# Shaping a minibinder for a Sel1 repeat protein

The target is a Sel1 repeat protein from the nematode order Rhabditida, possibly just one domain of it. The binder has 63 residues, forming two helices joined by a loop.

Target sequence: MNAEEVEKLQEERREYVKNIGIEYRYGCYEEKRADSCHLLAEYMEALEQNFKAAYTLFKQNCEERKYPKSCYKYGMYLLAGKECTPDLTKMIEPMEVACDANLKQGCRRVFPINLHLASYHY

Starting binder: SDREELERLLIELAELNVKLGKVFSEIQKTGGEDNYELVKEAERVLDEISDVLDEIAEVKERM

A model of the two together, with the target as the first chain:
Amino acid sequence: MNAEEVEKLQEERREYVKNIGIEYRYGCYEEKRADSCHLLAEYMEALEQNFKAAYTLFKQNCEERKYPKSCYKYGMYLLAGKECTPDLTKMIEPMEVACDANLKQGCRRVFPINLHLASYHY
Amino acid sequence: SDREELERLLIELAELNVKLGKVFSEIQKTGGEDNYELVKEAERVLDEISDVLDEIAEVKERM
């Protein structure tokens, strides 16, 4: 392949990636699908490195739609204090949603954090 | 004995709980920036607590 052919393939790839983002935005905002909103947040995080927008969408998708994967991500943002104040108390409910849906990592966070908070709050 | 093992595990759990509290206190002081190592430590401590809780459950089943 010559340089002109390589550049054309790279442009097609960039356009394909942009179209995926458009599809996720449509699925999330127009069709109100929880799975599309989660994918859009992952797209924002990984490809756009827009952590604030990704955090906002993970949080909304968890709180409004209880989408388990979004709840796990939201809980991890709260643990890290990424785009938010760190909050172990606030991360419990999202991790419980993830655990109830058999996301193993959600379950491994719920009981240890609850035990810790009980030793300091009750 | 199973009783001695349970007592050892409960002591370990208490120590890990204190450690988690110290790590989280440090995370709060930093406001979430440049805290990659603290978050990794918090995750490590949480995993250890989960493992100790699993061991406690196993010991209690044998008793």

The site is a largely helical patch of the target, with nonpolar residues such as Leu79, Leu88 and Pro112 alongside Arg108, Arg109 and His116. All structures and binding effects here are computed estimates that would need testing in the lab. Each trial modifies the best design so far, beginning with a binder that has no reliable pose on the target.

## Across the helices and loop

Is L13I/D47Y good or bad for binding? Bad, by prediction. The first helix gains a branched isoleucine and the second trades an acid for an aromatic ring. Neither version docks convincingly, so contacts cannot explain the decline.

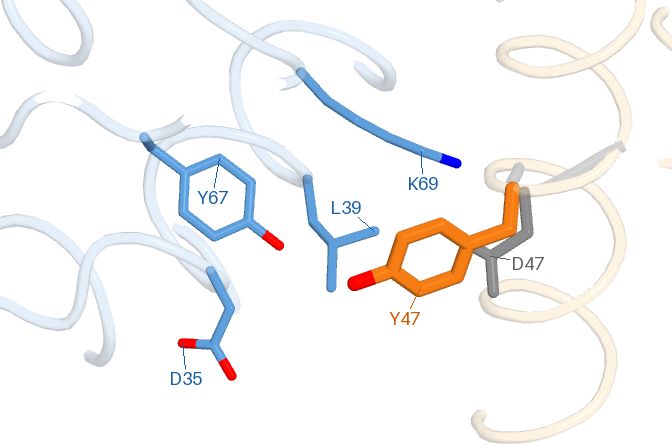
D47Y near target Asp35, Leu39, Tyr67 and Lys69, with the old binder laid onto the new pose (old side chain gray, new one orange, target residues blue). These views use one predicted model apiece and draw its polar contacts as dashes; the text follows the consensus of the predictions, so the two can differ.

Does N35M/S50I improve affinity? No, predicted affinity drops. Small polar residues in the loop and second helix become hydrophobic, but the pose stays uncertain and neither substitution can be singled out.

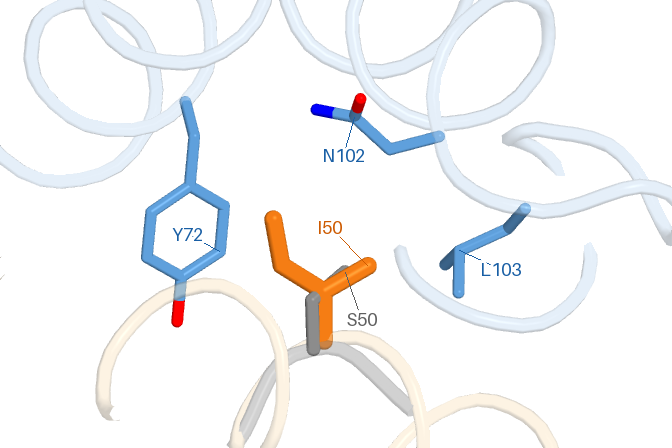
S50I near target Tyr72, Asn102 and Leu103, with the old binder laid onto the new pose.

Does L46K increase binding, decrease it or leave it unchanged? Computed binding decreases. A charge replaces a hydrophobic side chain in the second helix, again with no trustworthy contacts to interpret. The starting design stays.

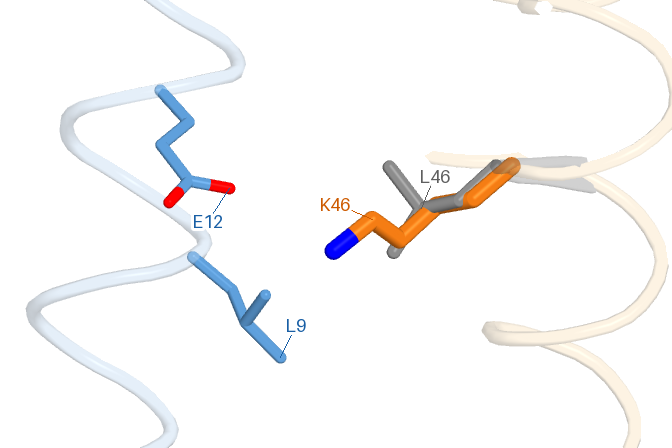
L46K near target Leu9 and Glu12, with the old binder laid onto the new pose.

How does V18A compare with the best design so far? It far outperforms it in the model, and is carried forward. A credible pose now appears, although Ala18, in the first helix, only grazes target Tyr120. Alanine favors helices more than valine does and takes less room, either of which might help the binder settle.

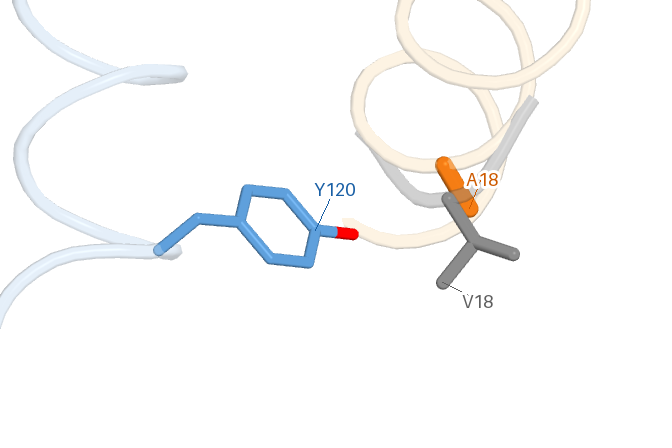
V18A beside target Tyr120.

## The helix faces along the target

What's the verdict on L46A? Unfavorable, with much weaker predicted binding. Binder Leu46 rests against target Arg109 and Pro112, and with alanine the pose becomes unreliable. A methyl group is probably too small to fill that space.

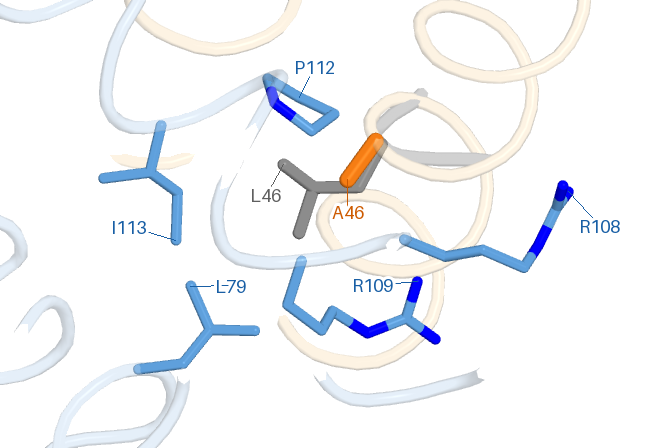
L46A laid onto the earlier pose, near target Leu79, Arg108, Arg109, Pro112 and Ile113.

Is binding preserved, improved or reduced by N17Q? Sharply reduced, the model says. Asn17, in the binder's first helix, hydrogen-bonds to target His116 and Ser119. Glutamine keeps a backbone hydrogen bond to His116 and packs against it and target Leu115, while binder Leu46 picks up target Ile113. The side-chain hydrogen bonds vanish, however, suggesting that the extra carbon carries the amide too far.

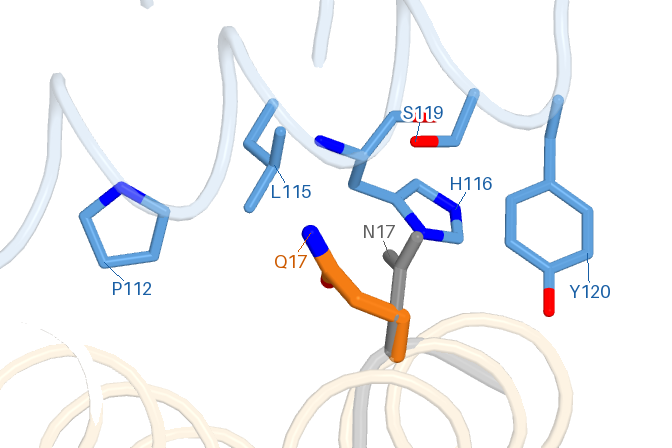
N17Q among target Pro112, Leu115, His116, Ser119 and Tyr120.

## The loop and the neighboring helices

Is G32E good or bad for binding? Very bad, by prediction. Gly32, in the binder's loop, lightly brushes target Ala80 and Gly81, whereas the glutamate variant has no dependable pose. The turn may need glycine's flexibility, or lack room for a charged side chain.

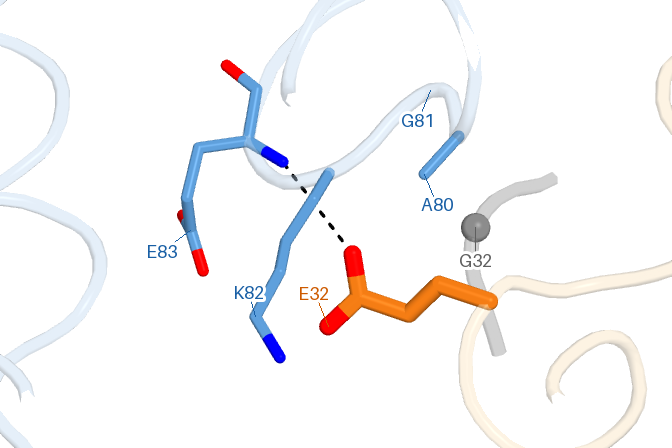
G32E near target Ala80, Gly81, Lys82 and Glu83.

Does L20R raise affinity? No, predicted affinity falls steeply. Leu20, in the first helix, lies against target His116, and arginine leaves the docking uncertain. A likely reason is the cost of burying a charge where a nonpolar side chain sat.

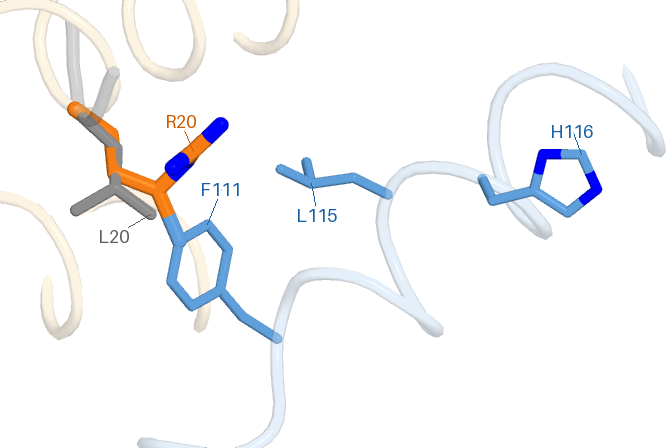
L20R near target Phe111, Leu115 and His116.

How would we classify the effect of L46R? As a large decrease in computed binding. Where leucine packs against target Arg109 and Pro112, arginine yields no clear pose. It would bring a positive charge close to target Arg108 and Arg109, which probably repel it.

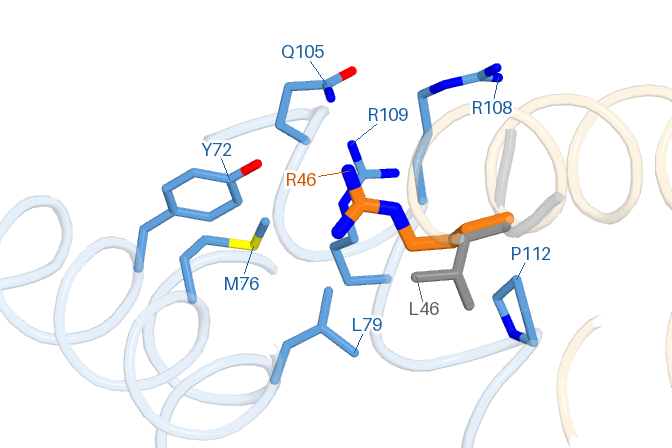
L46R laid onto the earlier pose, near target Tyr72, Met76, Leu79, Gln105, Arg108, Arg109 and Pro112.

How does L46Y measure up? It falls far short in the model. Leucine's contacts with target Arg109 and Pro112 again give way to an uncertain pose. With alanine, lysine, arginine and tyrosine all faring worse, this position seems to need a medium-sized nonpolar side chain.

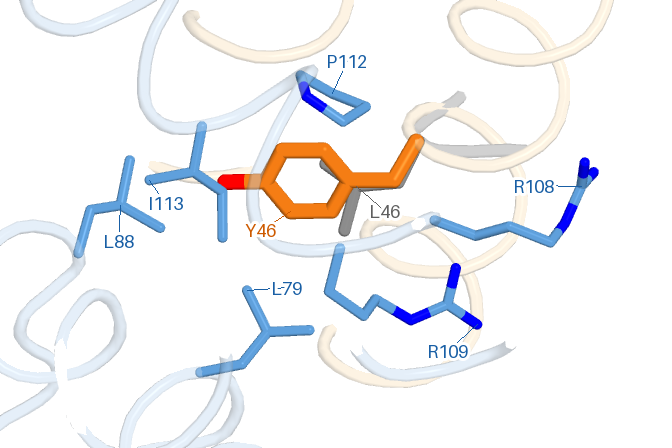
L46Y laid onto the earlier pose, near target Leu79, Leu88, Arg108, Arg109, Pro112 and Ile113.

What's the verdict on Q28M? Strongly unfavorable for predicted binding. Gln28, late in the first helix, leans on target Pro86, and the methionine variant no longer docks reliably. Methionine could plausibly pack there too, so the contacts leave this unexplained.

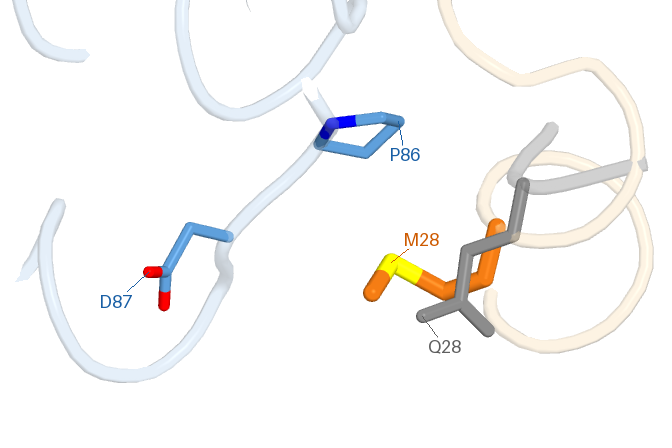
Q28M near target Pro86 and Asp87.

## On and off the contact surface

Does E15Q preserve, improve or reduce binding? It improves predicted binding, and joins V18A in the best design so far. Neither glutamate nor glutamine at this first-helix position keeps steady contact with the target. Removing the negative charge may help indirectly, perhaps by easing repulsion within the acidic binder.

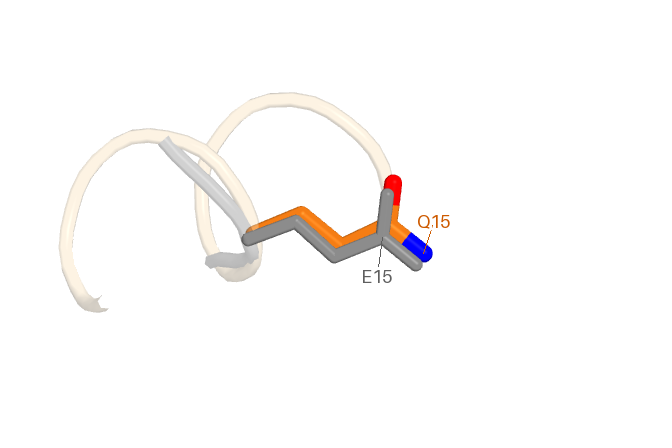
E15Q, with no target residue close enough to be drawn.

Is S50A good or bad for binding? Neither, by prediction, so serine stays. Ser50, in the second helix, both hydrogen-bonds to and packs against target Arg108. Alanine keeps only the packing, which suggests that the hydrogen bond adds little.

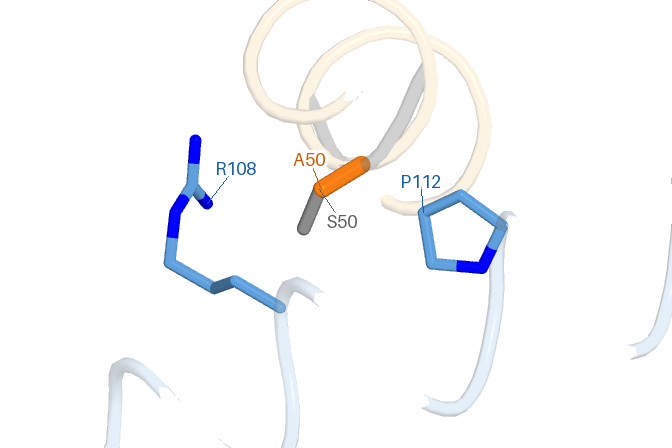
S50A beside target Arg108 and Pro112.

Does I27M improve affinity? No, predicted affinity drops substantially. Ile27, in the first helix, touches target Ala80 and Pro86, while methionine retains only Ala80. Elsewhere, binder Phe24 loses target Asp87, binder Ala42 loses target Leu79, and binder Asn17 loses its backbone hydrogen bond to His116, though Leu46 gains target Ile113. Isoleucine's stiffer, branched shape may hold the helices in better register.

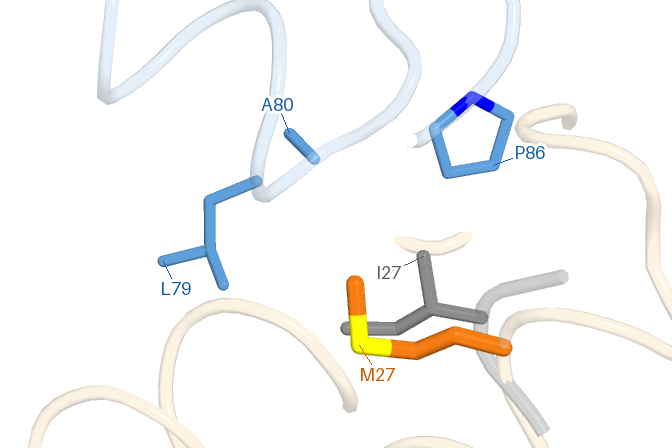
I27M near target Leu79, Ala80 and Pro86.

Is binding increased, decreased or unchanged with L20F/I49M? Increased, in the model, and both are carried forward. Leu20 packed against target His116, and Phe20 reaches target Leu79 and Leu88 as well. In the second helix, Met49 meets target Pro112 as isoleucine did. Binder Leu46 and Leu53 gain target Ile113 and Pro112, respectively. The losses are Asn17's backbone hydrogen bond, Phe24's contact with target Asp87 and Ile27's with target Pro86. Broader hydrophobic packing plausibly outweighs them, but neither substitution is tested alone.

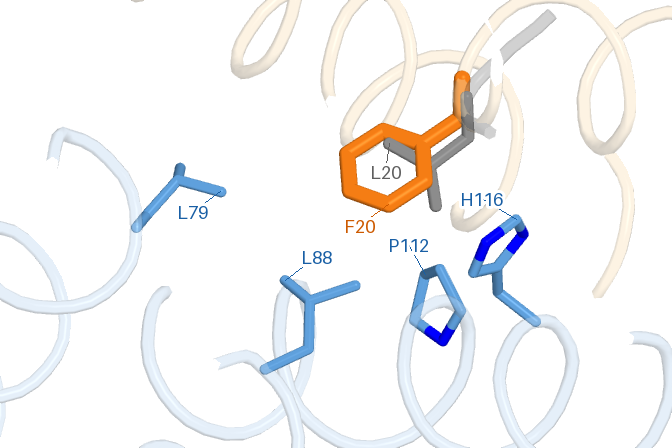
L20F among target Leu79, Leu88, Pro112 and His116.

How does G31P compare with the best design so far? It matches it closely in predicted affinity, and is not adopted. Loop residue Gly31 skims target Gly81, whereas proline packs against Gly81 and Pro86. Binder Ile27 regains Pro86, and binder Gly32 forms backbone hydrogen bonds with target Ala80 and Gly81. Why these additions bring no clear gain is not evident from the contacts.

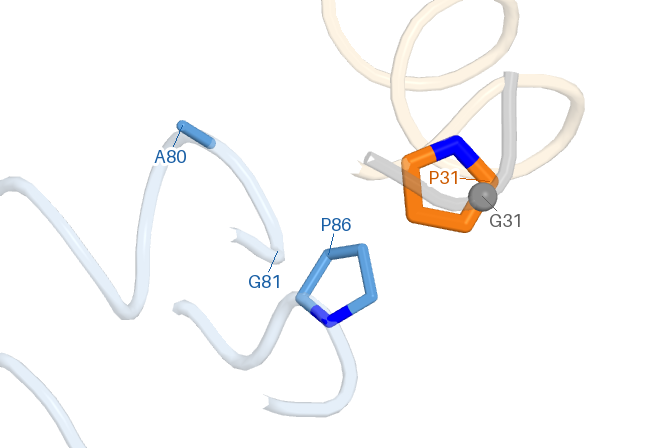
G31P near target Ala80, Gly81 and Pro86.

## What this target wants

The best design overall is E15Q/V18A/L20F/I49M, with a confidently modelled interface and far better predicted binding than the start.

Final binder: SDREELERLLIELAQLNAKFGKVFSEIQKTGGEDNYELVKEAERVLDEMSDVLDEIAEVKERM

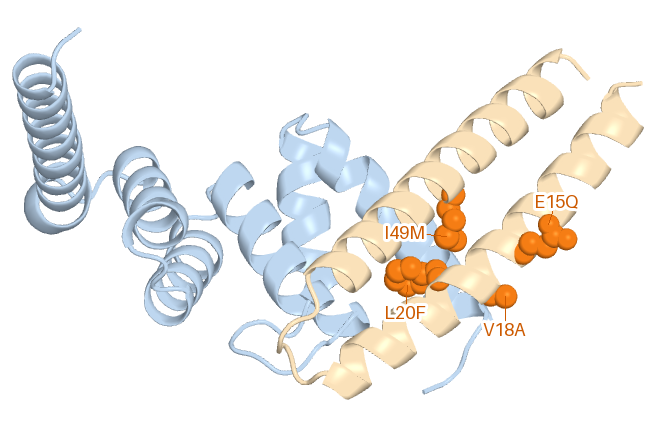
The final complex, with the target pale blue, the binder pale orange and side chains that differ from the start as orange spheres.

The predictions favor a hydrophobic center. Binder Phe20 and Phe24 cover target Leu79 and Leu88, while Leu46, Met49 and Leu53 gather around target Pro112. Position 46 does best with leucine, and position 20 with a nonpolar side chain. Toward the loop, branched Ile27 against target Ala80 and Gln28 against target Pro86 are both preferred to methionine.

Polar contacts frame that center. Binder Asn17 has the right reach for target His116 and Ser119. Binder Asp47 forms salt bridges with target Arg108 and Arg109, and Asp51 with Arg108, although no trial isolates either acid. Binder position 50 accepts serine or alanine, and position 31 glycine or proline.

At the margins, the predictions favor a small alanine at binder position 18, a neutral glutamine at 15 and glycine at 32. They argue against positive charge at 20 or 46, shrinking or enlarging Leu46, lengthening Asn17, and putting glutamate in place of Gly32.